The target was a VOC family protein from Bacteroidota, possibly a single domain of it.

Target sequence: MAVPYKPAGFHNVTACTRVEDAPGCVAFLKRVFDAQDEGPELRNVKKDDGSFHVAEVKIGDTIIMVFQANEQWQAQPFSVYLYVEDCDLVYERAIANGAMSLMEPADLFYGDRNGGIRDAWGNEWWIATHKEDVSLGELAKRENAMRS

Starting nanobody (VHH), numbered sequentially along the chain: QVQLQESGGGLVQAGGSLRLSCAASGRTDDIQLMGWFRQAPGKEREFVAAIFTATDRPKYVDSVKGRFTISRDNSKNTVYLEMNSLKPEDTAVYYCGASTTLTGSYSKPEYYDYWGQGTQVTVSS

Here is the predicted structure of the unmutated complex.
């Protein structure tokens, strides 16, 4: 029987970041976002020589990939939108662990509370908590009021 | 270890004001969160306000927003709670808490590592 085209635990799109100090980045994700780098759905193999190529890490329900940059595959950080239970707490934890603020947490017109940070590897994380389901009609009304 | 010392409690008429202080001593470099909780007789300790030491950003329980202000003096490792427009239902023992981690929640007492002895606030009608 053929294996499924997509491994268990993955979605059809997986975010990938490529950074100069991938081990340090993974440690940051574990401290700040409770990222897990062990588990049955993760394909991480410990190398005897200590080399690092890629890590799969799970944040909440989603696996992302962290690649070690090199001369051929230079750094290419990502920008992602991350839902957490308490975005104020996670934003503060990011800053305490060396991230730069891009935007302090605020309630936004589309129903999320959101704050933005840039980590030491250049990745942008827009850390959010969903607060309100906003209908399409109300969303359009709010957006027009902001632009006037 | 961190030691917390509250002060500034007392008796005040409804509508009045008090300023509570919480001085931290010991290994204060590791403190990432300081907060105020209160406990009325027969009730659980409830969240009032907190401040994150990395940013000095405050959080409040809804019932005190606009009336209470939490602030911090870095040079003194001291956190203040300015309480205005006090109501009889604000009557409680007020406790200062501190945490060296930002895990779980800022609004639940189980995530605070250190506590002061408490200071009584009594608001008469």
């Amino acid at each position: 029987m053929a294996v499924p085209y997509k491994p268990a635990g993955f979605h059809n799109v997986t975010a990938c970041t490529r950074v100069e100090d991938a081990p340090g980045c993974v440690a940051f994700l574990k401290r700040v976002f409770d990222a897990q780098d062990e588990g049955p759905e993760l394909r991480n193999v410990k190398k005897d020589d200590g080399s690092f190529h890629v890590a799969e890490v799970k944040i909440g329900d989603t696996i992302i990939m962290v690649f070690q940059a090199n001369e051929q595959w230079q750094a290419q950080p990502f920008s992602v939108y991350l839902y957490v239970e308490d975005c104020d707490l996670v934003y503060e934890r990011a800053i305490a662990n060396g991230a730069m603020s891009l935007m302090e947490p605020a309630d936004l017109f589309y129903g999320d509370r959101n704050g933005g940070i840039r980590d030491a590897w250049g990745n942008e994380w827009w850390i959010a908590t969903h607060k309100e389901d906003v209908s399409l009609g109300e969303l359009a009304k709010r957006e027009n009021a902001m632009r006037s | 270890q961190v030691q917390l010392q509250e002060s500034g409690g007392g008796l005040v008429q409804a509508g009045g004001s008090l300023r509570l202080s919480c001085a931290a001593s010991g290994r204060t470099d590791d403190i990432q969160l300081m907060g105020w909780f209160r406990q009325a007789p027969g009730k659980e300790r409830e969240f009032v306000a907190a401040i994150f030491t990395a940013t000095d950003r405050p959080k409040y329980v809804d019932s005190v927003k606009g009336r209470f202000t939490i602030s911090r003096d870095n040079s003194k490792n001291t956190v203040y709670l300015e309480m205005n427009s006090l109501k009889p239902e604000d009557t409680a023992v007020y406790y200062c808490g501190a945490s060296t981690t930002l895990t779980g929640s800022y609004s639940k007492p189980e995530y605070y590592d250190y506590w002061g002895q408490g200071t009584q606030v009594t608001v008469s009608s």

All structures and outcomes here are computational predictions, and none was checked in the laboratory.

## Trial 1: A54K and D56N

With A54K and D56N in CDR2, the nanobody was predicted to bind better than the starting design. Binder A54 had rested against target A96, whereas the lysine only grazed target I95. Position 56 had no lasting contact before or after, so the contacts did not explain the gain. Both mutations made the loop more positive, which may have suited the nearby acidic target residues. Both were carried forward.

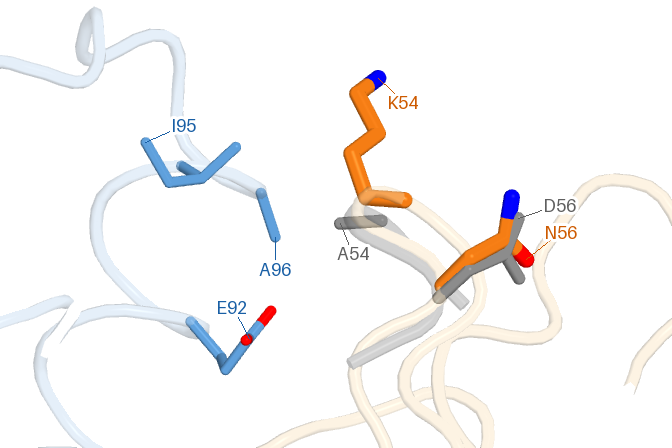
A54K and D56N near target E92, I95 and A96, with old side chains in gray, new ones in orange and target residues in blue. Dashes in these pictures mark polar contacts in a single prediction; the text counts only contacts that most of the models share.

## Trial 2: T55V and Y106R

Combining T55V in CDR2 with Y106R in CDR3 scored far below the best design so far. Binder T55 had hydrogen-bonded to target E92 and lain against E92 and I95, while binder Y106 only brushed target D86. The variant could not be placed reliably on the target. Valine has threonine's shape without its hydroxyl, so losing the hydrogen bond was a plausible cause, though Y106R may have contributed.

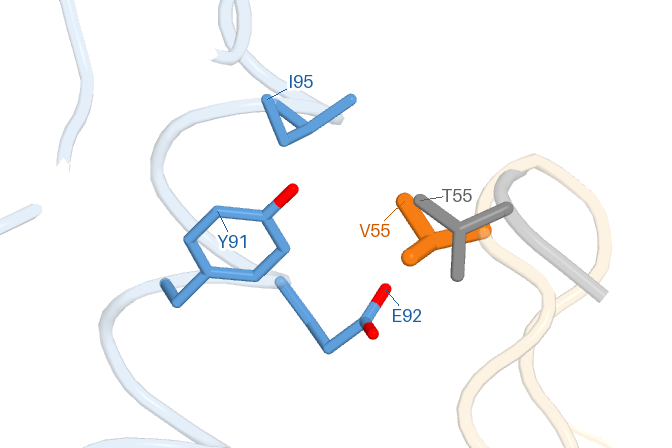
T55V overlaid on the earlier design's pose, with target Y91, E92 and I95.

## Trial 3: F52P and Y106P

The pair F52P and Y106P was predicted to bind far worse, and its position on the target was uncertain. It removed the CDR2 ring of binder F52, which had leaned on target E92, along with binder Y106's light touch on target D86. Proline also restricts the backbone, so either mutation might have distorted its loop.

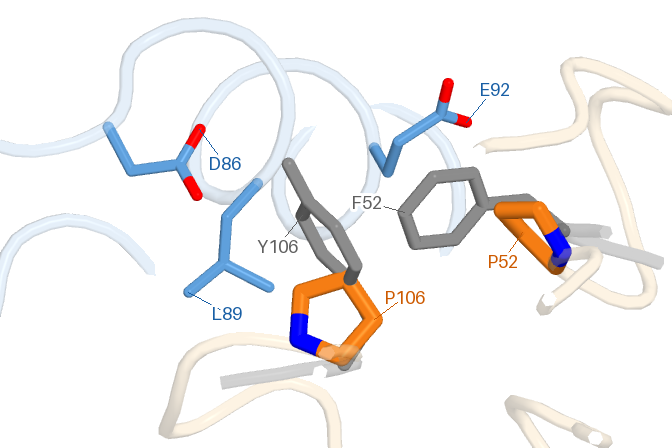
F52P and Y106P with target D86, L89 and E92.

## Trial 4: F52L and Y106V

F52L with Y106V also fell far below the best design so far. No dependable binding arrangement emerged to replace the old contacts with target E92 and D86. Keeping both positions hydrophobic was not enough, perhaps because smaller, branched side chains could not stand in for one or both flat rings.

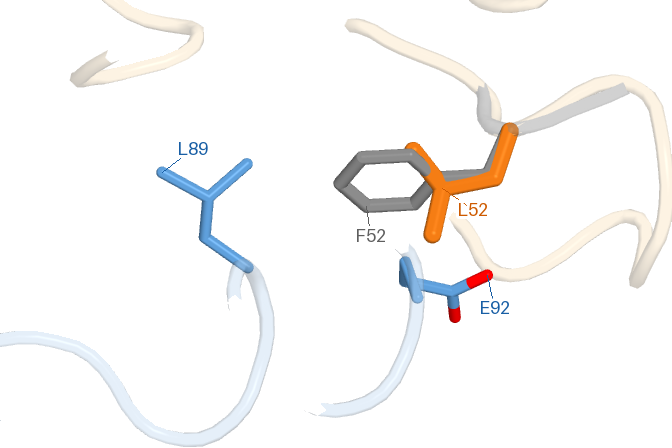
F52L superimposed on the earlier design's pose, beside target L89 and E92.

## Trial 5: F52K and T55H

Mutating CDR2 with F52K and T55H gave far worse predicted binding. Binder F52 and T55 had both met target E92, and T55 had also reached target I95. Lysine and histidine can each interact with a carboxylate in principle, yet the variant found no convincing placement. The fit around E92 may have mattered more than complementary chemistry alone.

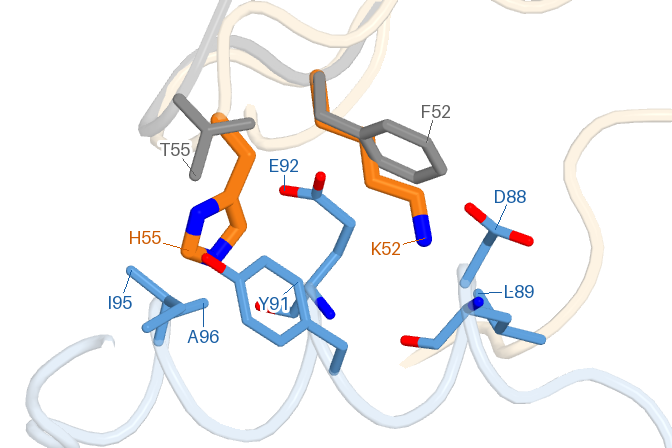
T55H and F52K laid over the earlier design's pose, with target D88, L89, Y91, E92, I95 and A96.

## Trial 6: S99A

S99A in CDR3 scored about level with the best design so far. Neither serine nor alanine kept any contact with the target, consistent with a hydroxyl that the interface did not need. The mutation was not kept at this point.

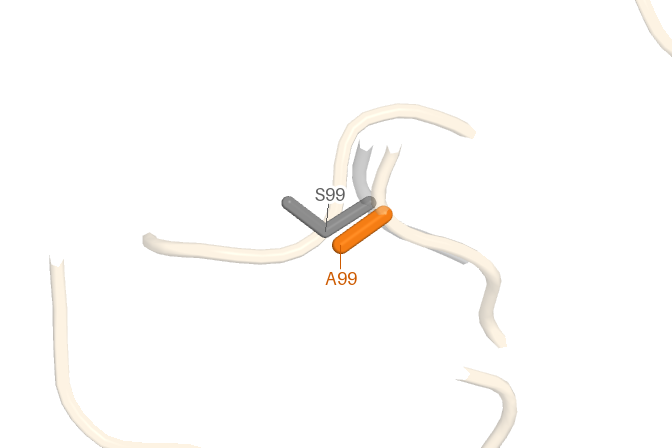
S99A, with no target residue near enough to be drawn.

## Trial 7: F52K

On its own, F52K was predicted to bind far worse. Without the binder's ring against target E92, the complex could no longer be modelled with confidence. This mutation was therefore enough to produce a drop like that in trial 5, leaving the effect of T55H unknown. A flexible, charged chain apparently could not replace the ring's broad surface, even beside a glutamate.

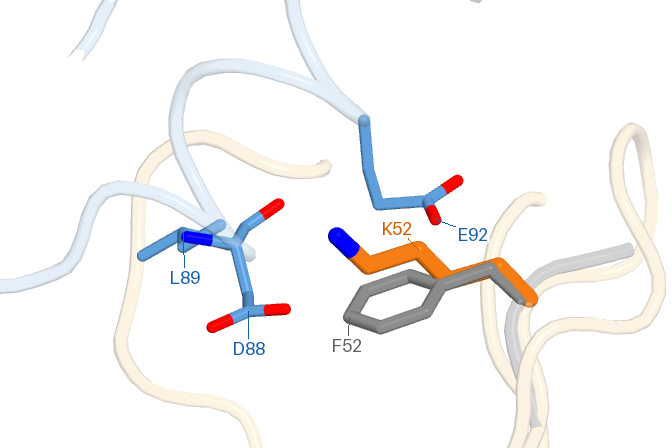
F52K overlaid on the earlier design's pose, with target D88, L89 and E92.

## Trial 8: N56G and T103S

N56G and T103S together left predicted binding essentially unchanged. Binder position 56 still made no lasting contact, and serine at 103 in CDR3 skimmed target R93 as threonine had. Trimming these peripheral side chains seemed to cost little, and neither mutation was kept.

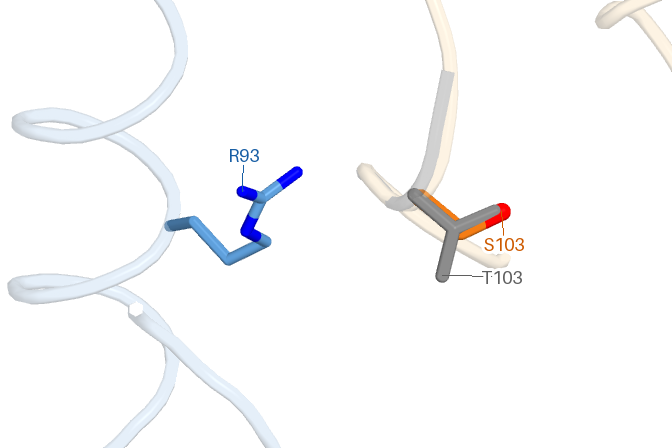
T103S beside target R93.

## Trial 9: S99A and T103R

Pairing S99A with T103R scored above the best design so far. Binder position 99 remained out of contact, while the longer arginine at 103 lightly touched target L89 as well as R93. Since S99A alone had made no difference, T103R was the likelier source of the gain, although the two could have acted together. Such faint contacts explained little, but extra positive charge near an acidic surface may have helped. Both mutations were carried forward.

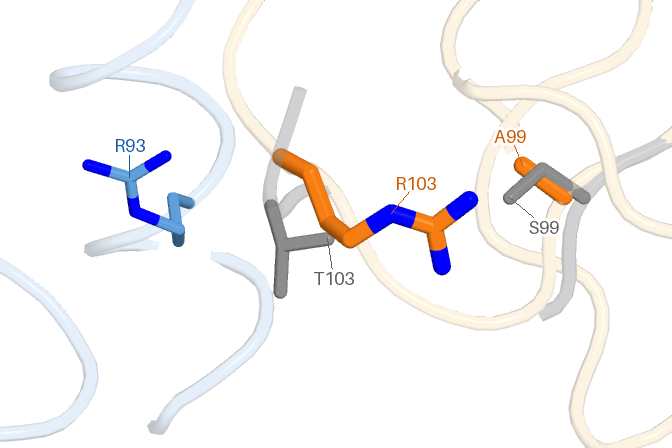
T103R and S99A, with target R93.

## Trial 10: F52M

The single mutation F52M was predicted to bind far worse. Binder F52 had still been lying against target E92, and with methionine there the nanobody had no trustworthy placement. Methionine is hydrophobic and fairly large, so the result suggested a need for the ring's rigid, flat shape.

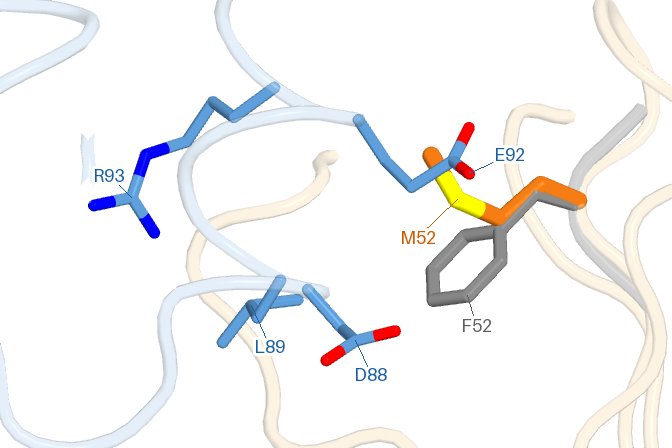
F52M superimposed on the earlier design's pose, with target D88, L89, E92 and R93.

## Trial 11: F52Y and R57L

A variant carrying F52Y and R57L in CDR2 scored far below the best design so far. Tyrosine preserved the ring contact with target E92. Binder R57, however, had formed salt bridges with target D88, E92 and E104 and lain against E104 and P105, despite the like charge of target R113 nearby. Leucine met only D88, against which binder K59 now also settled. Losing three salt bridges was the most evident explanation, though R57L was not tried alone.

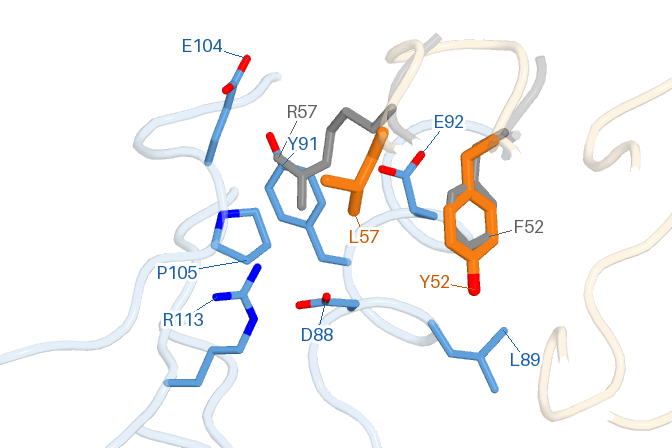
R57L and F52Y among target D88, L89, Y91, E92, E104, P105 and R113.

## Trial 12: F52Y and Y106R

When F52Y was paired with Y106R, predicted binding was worse. Binder Y52 again lay against target E92, and binder R106 turned a marginal contact with target D86 into a salt bridge. That bridge evidently did not offset the cost of adding a hydroxyl at 52, losing the ring at 106, or both. The drop was smaller than in trial 11, which supported a role for R57L there.

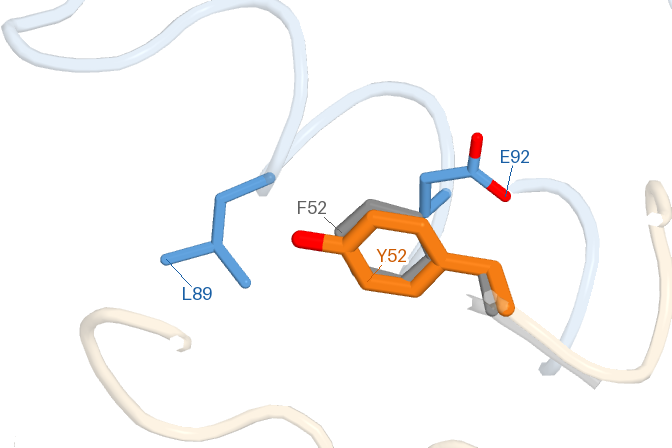
F52Y beside target L89 and E92.

## Trial 13: L102I

L102I in CDR3 was predicted to bind better than the best design so far. Binder L102 had sat against target E92 and R93, with a backbone hydrogen bond to R93. Isoleucine lost that bond but nestled against target L89 as well as E92 and R93, and binder R57 drew up against E92. Branching closer to the backbone may have fitted this helical surface more snugly. The mutation was carried forward.

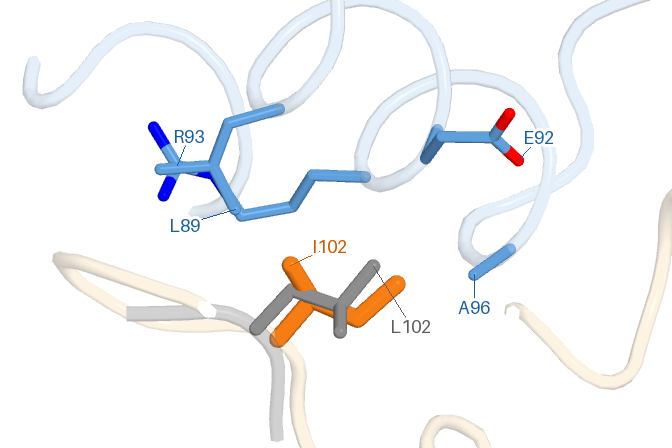
L102I with target L89, E92, R93 and A96.

## Trial 14: Y106L

Y106L scored below the best design so far. Binder Y106 had only grazed target D86 and L89. Leucine made firmer contact with L89, and binder I102 gained a backbone hydrogen bond to target R93, so the contacts did not account for the decline. The tyrosine may have helped to shape CDR3.

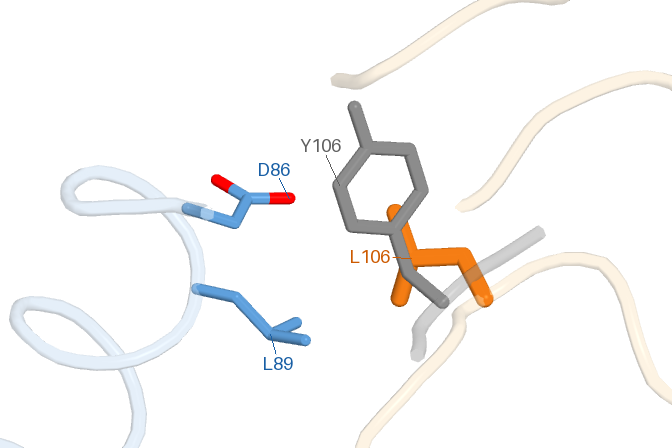
Y106L near target D86 and L89.

## Trial 15: F52H and I102F

Introducing F52H and I102F led to far worse predicted binding, with no reliable model of the complex. Binder F52 and I102 had both touched target E92, and I102 had also covered target L89 and R93. Histidine's smaller, polar ring may have been a poor substitute, or phenylalanine may have crowded the helix. Their effects could not be separated.

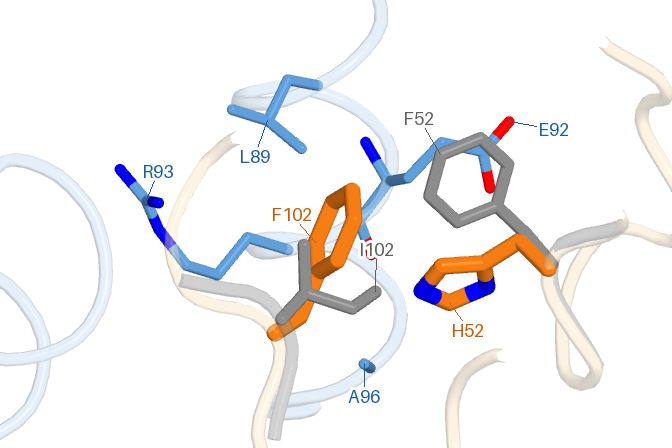
I102F and F52H laid over the earlier design's pose, with target L89, E92, R93 and A96.

## The best design and what the target wants

The best design came from trial 13 and carried A54K, D56N, S99A, L102I and T103R. It was predicted to bind far better than the starting nanobody, with a confidently modelled interface.

Final sequence: QVQLQESGGGLVQAGGSLRLSCAASGRTDDIQLMGWFRQAPGKEREFVAAIFTKTNRPKYVDSVKGRFTISRDNSKNTVYLEMNSLKPEDTAVYYCGAATTIRGSYSKPEYYDYWGQGTQVTVSS

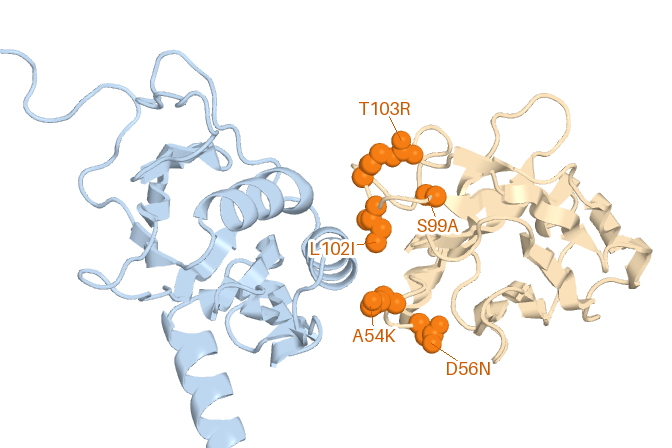
The whole final complex, with the target in pale blue, the binder in pale orange and side chains that differ from the start as orange spheres.

The predictions favored a binder built around the target helix bearing D88, L89, E92, R93, I95 and A96. Target E92 was central, meeting binder F52, T55, R57 and I102. Phenylalanine was the preferred residue at 52. Lysine and methionine each caused a large drop alone, and every paired replacement also scored lower, although tyrosine preserved the contact. Position 55 appeared to need a small hydrogen-bond donor that could also lie against target I95.

The acidic patch appeared to suit long, positive side chains despite nearby target R113. Binder R57 bridged target D88, E92 and E104, and binder K59 paired with D88. In CDR3, the predictions favored isoleucine over leucine at 102 and probably arginine at 103, which made a backbone hydrogen bond to target R93 in the final model. Binder Q32 in CDR1 rested against target A96.

Binder positions 56 and 99 looked tolerant of the small residues tried, while K54 and N56 were supported only as a pair. The predictions argued against replacing F52, removing the hydroxyl of T55 or the charge of R57, or giving up Y106 for an apparently stronger contact.